# Minibinder variants against mitochondrial monothiol glutaredoxin-5

The target was mitochondrial monothiol glutaredoxin-5 from Chytridiomycetes.

Target sequence: MNPSRNLFRLSSRVTAFSPIRTQAPIVWRRNLSDELKSKIDKAVKEHDVLVFMKGNKEAPQCGFSRAVVQVLQIQGVQDFKTVNVLADDEVRAGIKEYTSWPTIPQVFVKGEFVGGCDIMINMHQSGELDQLLRDKGVIKAEQGEQGTEAA

Starting binder sequence: MSAEEMRAVLRELRALAGDDPELDQALDVAEYFVDRGPERVKNPRRRRIIRRGLRRFEELYERYGDDPEAFLRELKRAFGRAYREWMAARAAAQ

Backbone model:
């Protein structure tokens, strides 16, 4: 279908020459800069639990991000850190490239990517999240005095 | 459509999307597919999922470019399905 028909397309049909926005002067940024990769590497390793999310822990701006916050709180992870991807489009695109994962939120435990909302909820319901957090030493002693238990 | 054009359309759609979490997620998936492209994905099943998703996006644009509500509704369905396939491809033998 010829794109020129979309002069009426979407609210942006006011673009009288190009069907949509004219060409962007910048090539698609599909590679993750070494600088950003290094910052993400450092951040995920500095914290026991780091969550890239929409909004912040106190005011999640997406139901999926809120669900992850709630799951972590239920698990007893009170000191997890968050990065609000809505504050920085480069981080938002970069974290997806870093993990090769298409959605937000994204959860890291001890520097390792665990998953997004669907995975976190599934692991919570199955008990695997509790096991992971105990095995990594993020939570312990809350249910008993013996420390971590094998699954 | 070029990746730049698809991204521009997605920005306009996101501005119109409102507070629907599943649609917001579908838009994130579509944006990721456009930004990454199939050639940078090593998993062959995921590469095919991206390729189909981008093809579907072009079809939706051709059909619903003048009807943002319908475009958003169909995009939500298409990229919600693509995300579930993406998840299944991870679970199938990572």
């Amino acid at each position: 279908m010829n794109p020129s028909r979309n002069l009426f397309r979407l609210s942006s049909r006011v673009t009288a020459f190009s069907p949509i926005r004219t060409q962007a002067p910048i090539v698609w940024r599909r590679n993750l800069s070494d600088e950003l990769k290094s910052k993400i590497d450092k951040a995920v390793k500095e914290h026991d639990v780091l969550v890239f999310m929409k909004g912040n822990k106190e005011a999640p701006q997406c139901g999926f991000s809120r669900a992850v916050v709630q799951v972590l709180q239920i698990q007893g992870v009170q000191d997890f850190k968050t990065v609000n991807v809505l504050a920085d489009d480069e981080v938002r695109a970069g974290i997806k490239e870093y993990t090769s994962w298409p959605t937000i939120p994204q959860v890291f435990v001890k520097g390792e990517f665990v998953g997004g909302c669907d995975i976190m909820i599934n692991m919570h319901q199955s008990g695997e999240l509790d096991q992971l957090l105990r095995d990594k030493g993020v939570i312990k002693a809350e249910q008993g005095e013996q420390g971590t238990e094998a699954a | 459509m070029s990746a730049e054009e698809m991204r521009a359309v997605l920005r306009e759609l996101r501005a119109l999307a409102g507070d629907d979490p599943e649609l917001d997620q579908a838009l994130d998936v579509a944006e990721y597919f456009v930004d990454r492209g199939p050639e940078r994905v090593k998993n062959p099943r995921r590469r095919r999922i991206i390729r189909r998703g981008l093809r579907r996006f072009e079809e939706l644009y051709e059909r619903y470019g003048d009807d943002p509500e319908a475009f958003l509704r169909e995009l939500k369905r298409a990229f919600g399905r693509a995300y579930r396939e993406w998840m299944a491809a991870r679970a199938a033998a990572q």

All structures and binding effects described here were computed, not measured.

## Helix 2 opposite the target's basic residues

D28E, in the binder's helix 2, was predicted to be advantageous over the starting design. The aspartate had formed salt bridges with target K54, R92 and K96, plus a backbone hydrogen bond to K96. Glutamate kept these and lay against K54 instead of K96. The binder shifted, and its E31 lost a salt bridge to target K96. The extra methylene may have placed the same charge more comfortably among the basic side chains. This variant became the current lead.

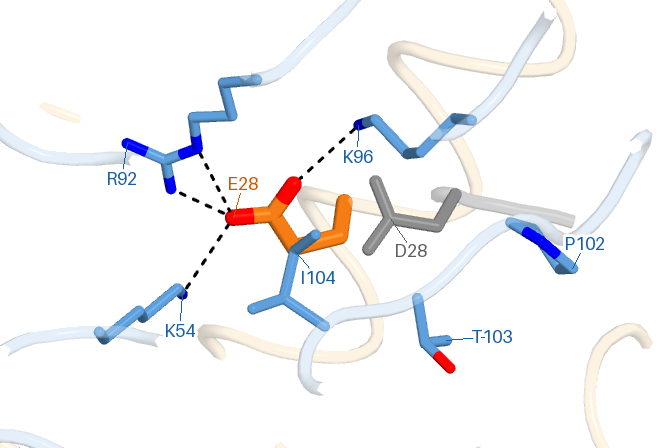
Binder change D28E, with the old side chain in gray, the new one in orange and target residues, including K54, R92 and K96, in blue. In every panel, a dashed line is a polar contact in that particular model; only those that persist from model to model count as bonds in the text.

## Helix 4 and the preceding loop

R90Y, in helix 4, was predicted to be advantageous. Arginine had rested against target W101 and I119, while tyrosine kept only W101. As the pose moved, binder P38 reached target W28, binder R40 hydrogen-bonded to the backbone of target R29, and binder Y83 left W101. An aromatic ring may suit the tryptophan's surroundings better, though the rearrangement could also have contributed. R90Y joined D28E in the current lead.

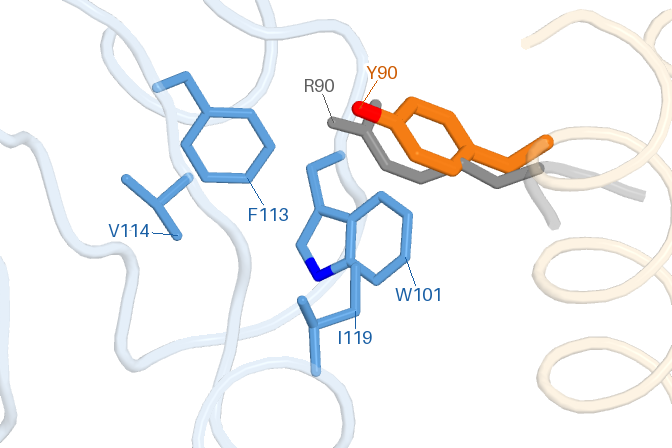
Binder change R90Y with target W101, F113, V114 and I119.

The loop change G65P was modelled as tolerated, ranking about level with the current lead. Glycine had only grazed target S4 and F8, and proline found no lasting partner. In the shifted pose, binder Y83 regained target W101 while binder R40 lost its hydrogen bond to target R29, possibly an even trade. Glycine was retained.

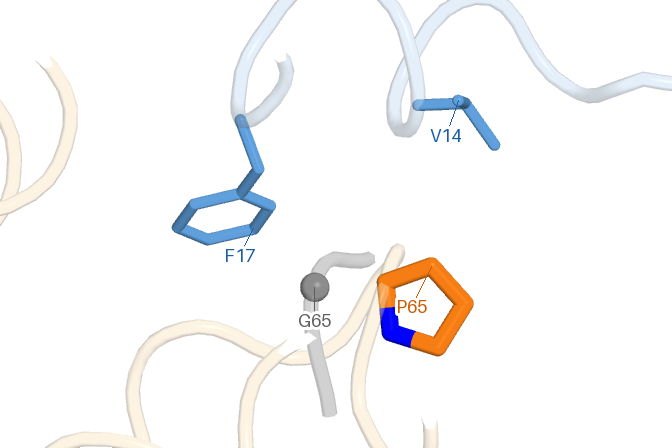
G65P, with the old binder laid onto the new pose and target V14 and F17 drawn.

For Y83F in helix 4, the prediction was neutral. Tyrosine had touched target T103 and hydrogen-bonded to D118. Phenylalanine, lacking the hydroxyl, lost that bond but settled against target W101, P102 and T103 as the binder moved. Broader nonpolar contact may have offset this loss and others at binder P38 and R40. The change was not kept.

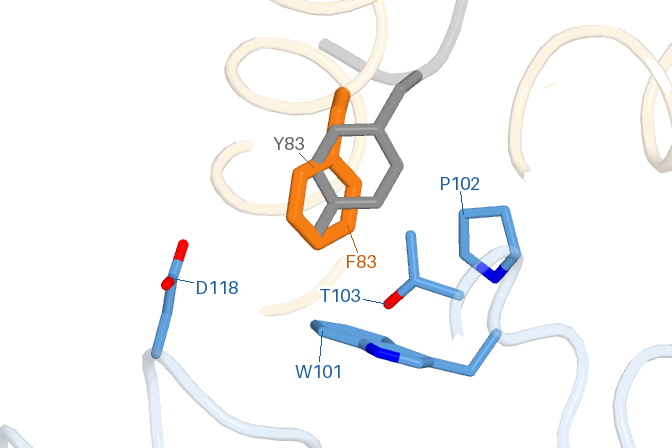
Binder change Y83F with target W101, P102, T103 and D118.

## Around target E97 and D118

R36I, in helix 2, was predicted to be tolerated, without a gain. Isoleucine still leaned on target E97 but could not reproduce arginine's salt bridge with it, suggesting that this charge pair contributed little. The current lead kept R36.

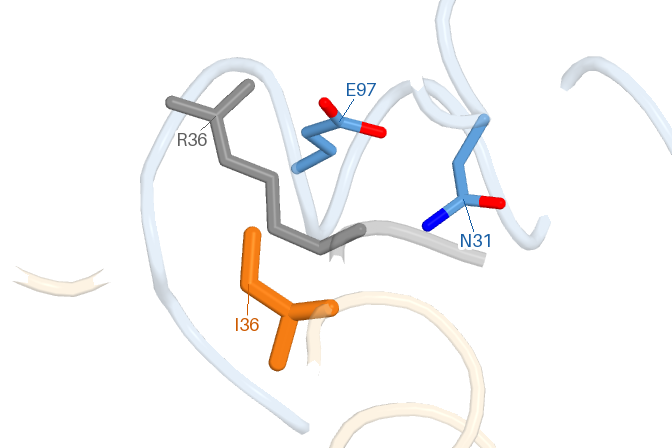
Binder change R36I with target N31 and E97.

In helix 4, M87R was computed to be advantageous. Like methionine, arginine lay against target W101, and it added a salt bridge to target D118. Its long chain and charged tip plausibly let it serve the aromatic and acidic neighbours at once. Elsewhere, binder Y83 regained W101, binder P68 met target F8, and binder Y90 hydrogen-bonded to the backbone of target T99. The current lead became D28E+M87R+R90Y.

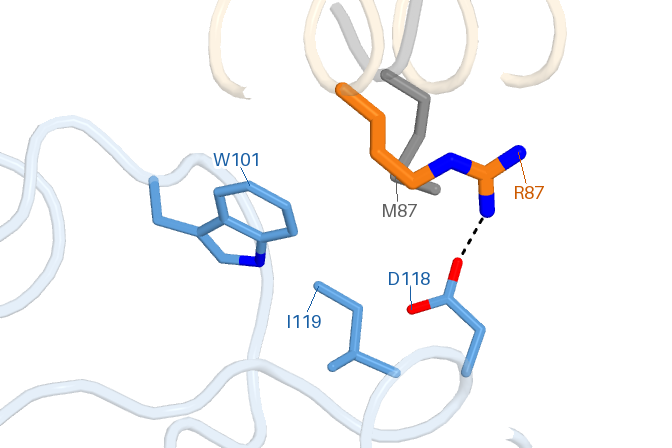
Binder change M87R with target W101, D118 and I119.

## The loops and the ends of helix 2

G65A was predicted to be tolerated, leaving the ranking essentially unchanged. The loop glycine had brushed target L7 and F8, and alanine brushed only L7, while binder V9 picked up target L10. Together with the proline variant, this suggested that the loop did not depend on glycine's flexibility. Alanine was not adopted.

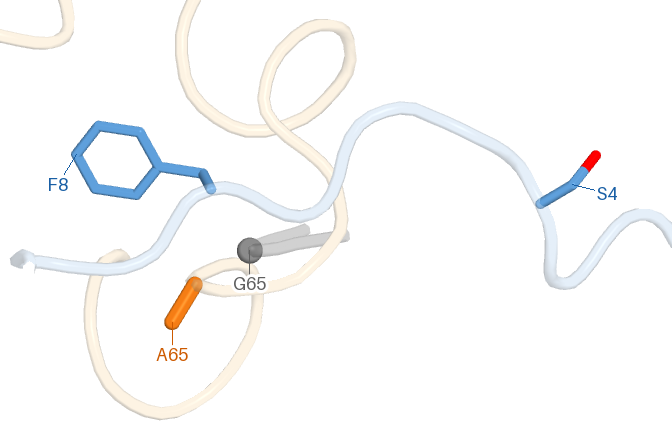
Binder change G65A with target S4 and F8.

The prediction for P21M, in helix 2, was neutral. Proline had sat against target F64, and methionine extended that contact to G63. Binder D35 gained a backbone hydrogen bond with target R29 and binder Y83 reached target P102, but binder P68 left target F8. The added contacts brought no evident benefit, and proline stayed.

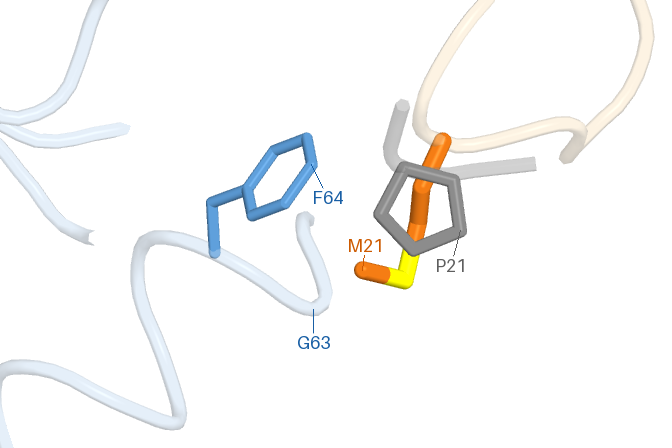
Binder change P21M with target G63 and F64.

R36I, now made on the lead containing M87R, was again predicted to be tolerated. This time the salt bridge to target E97 disappeared with no stable contact replacing it, strengthening the inference that the pair was dispensable. The current lead was unchanged.

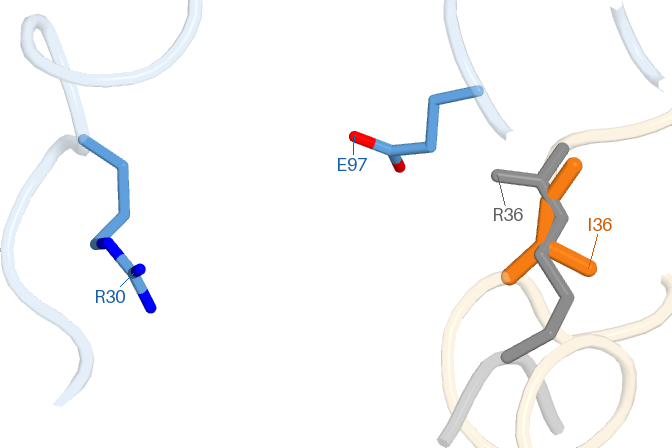
Binder change R36I with target R30 and E97.

In the loop after helix 2, R40A was modelled as neutral. Arginine had lain against target R30, which alanine no longer steadily reached. Contact between like-charged side chains may have been worth little. Binder R7 also drew near the same target arginine. The change was not carried forward.

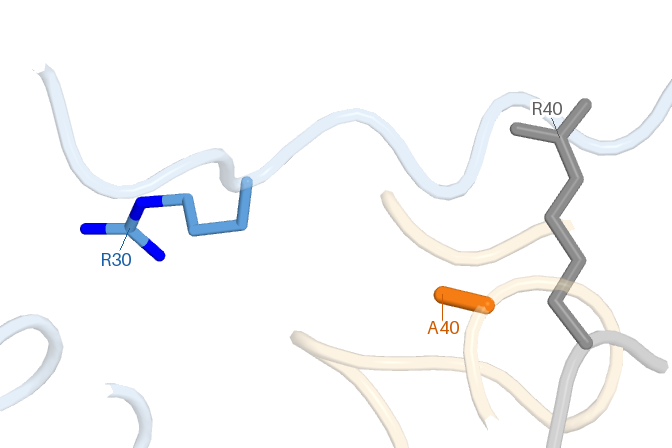
Binder change R40A with target R30.

## Along helices 1 and 2

R11Q, in helix 1, was predicted to be tolerated but no better. Neither side chain held a contact with the target, which probably explained the indifference, although the pose shifted and binder Y61 met target L10. Arginine remained.

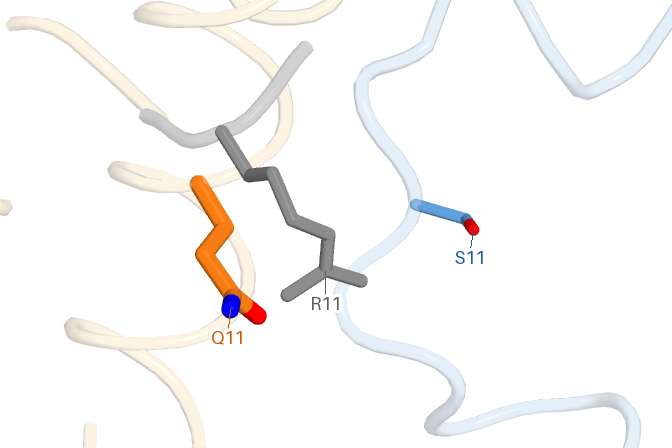
Binder change R11Q with target S11.

D24S, in helix 2, was predicted to be damaging. Aspartate had formed a salt bridge with target K54, whereas the shorter, uncharged serine scarcely reached it. With no other contacts changing, the lost charge pair was the likely cause. The current lead kept D24.

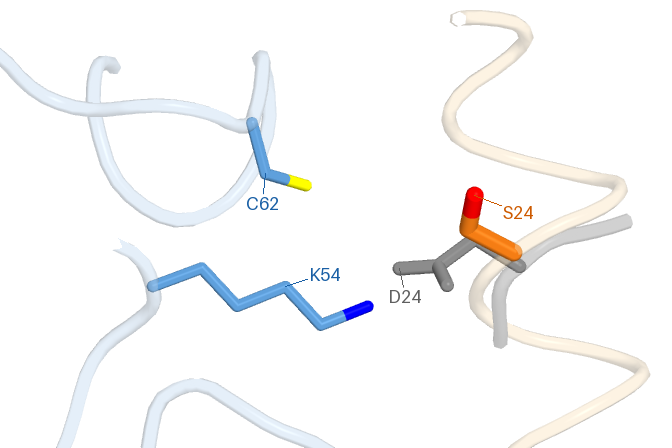
Binder change D24S with target K54 and C62.

One helical turn along, E28Q was computed to be damaging. Glutamate had formed salt bridges with target K54, R92 and K96. Glutamine instead hydrogen-bonded to target K96 and the backbone of I104, and touched T103. The pose shifted, with binder W86 gaining target W101 and binder Q25 losing T103. Because glutamine is nearly the same size as glutamate, the result pointed to the charge, while D28E had suggested that reach mattered too. Glutamate was retained.

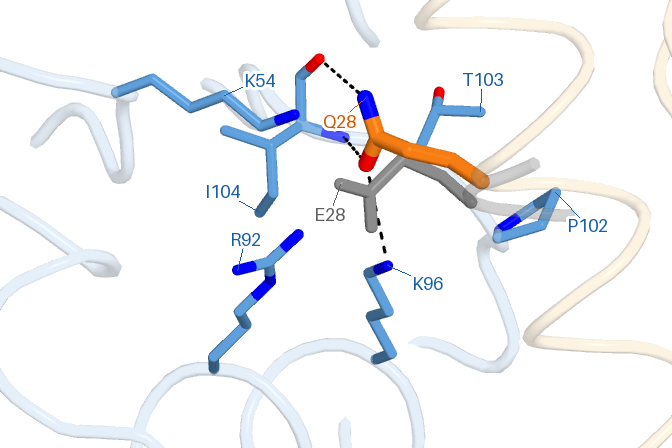
Binder change E28Q with target K54, R92, K96, P102, T103 and I104.

## Helices 1 and 3

Near the start of helix 1, E4Q was predicted to be tolerated. Neither residue engaged the target consistently, and binder P68 slipped off target F8 without apparent cost. Unlike binder E28, this acid had no salt bridge to lose. The variant did not displace the current lead.

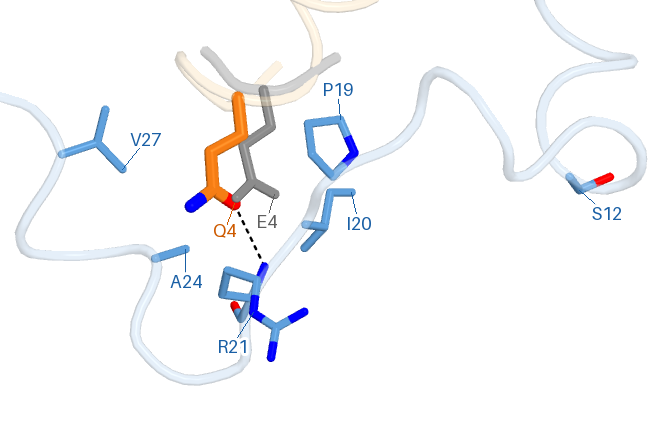
Binder change E4Q with target S12, P19, I20, R21, A24 and V27.

E62A, in helix 3, came out neutral in the prediction. Glutamate had made only glancing contact with target N2, and alanine made none that lasted, so little seemed to depend on this side chain. The change was set aside.

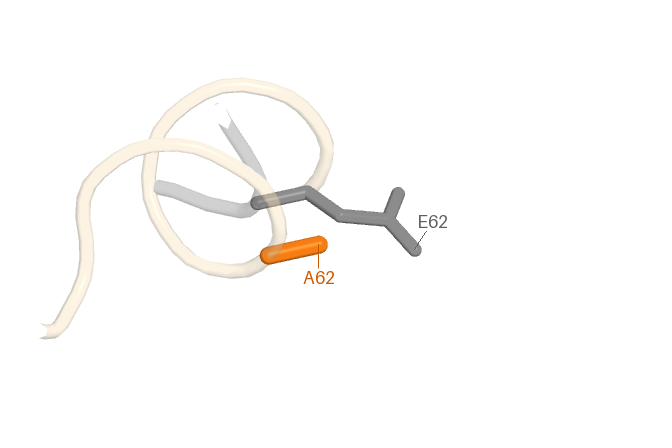
Binder change E62A, with no target residue close enough to be drawn.

R7K, in helix 1, was predicted to be tolerated, with no advantage. Arginine had lacked a stable partner, and lysine merely skimmed target R29 while preserving the positive charge. Arginine stayed.

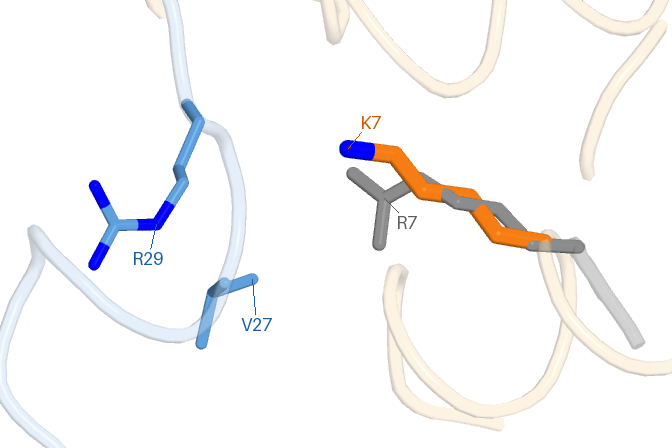
Binder change R7K with target V27 and R29.

## The whole interface

The best design overall was D28E+M87R+R90Y. It was predicted to be far better than the starting binder, and its interface was modelled with confidence.

Final binder sequence: MSAEEMRAVLRELRALAGDDPELDQALEVAEYFVDRGPERVKNPRRRRIIRRGLRRFEELYERYGDDPEAFLRELKRAFGRAYREWRAAYAAAQ

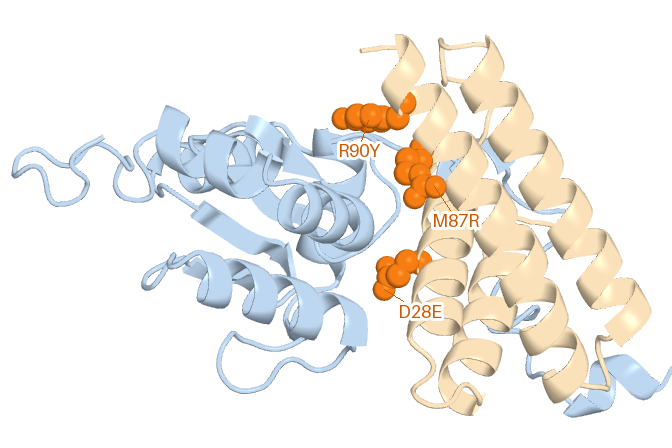
The final complex, with the target in pale blue, the binder in pale orange and side chains that differ from the start as orange spheres.

The predictions favored acidic side chains on binder helix 2, facing the target's basic cluster of K54, R92 and K96. Binder position 24 did better with aspartate than serine, and position 28 did best with glutamate, which supplied both charge and reach. Nearby, binder P21 and Q25 covered target F64, and binder V29 and Y32 covered target P102, though of these only P21 was varied.

On helix 4, the predictions favored large side chains around target W101. Binder R87 lay against the tryptophan while pairing with target D118, and binder Y90 finally contacted target S100, W101 and F113 and the backbone of T99. Binder position 83 accepted either tyrosine or phenylalanine.

The changes tried at binder positions 4, 7, 11, 21, 36, 40, 62 and 65 made little predicted difference, even when the salt bridge to target E97 was lost. What the predictions argued against was removing the negative charge at binder position 24 or 28, even when a neutral replacement offered new hydrogen bonds.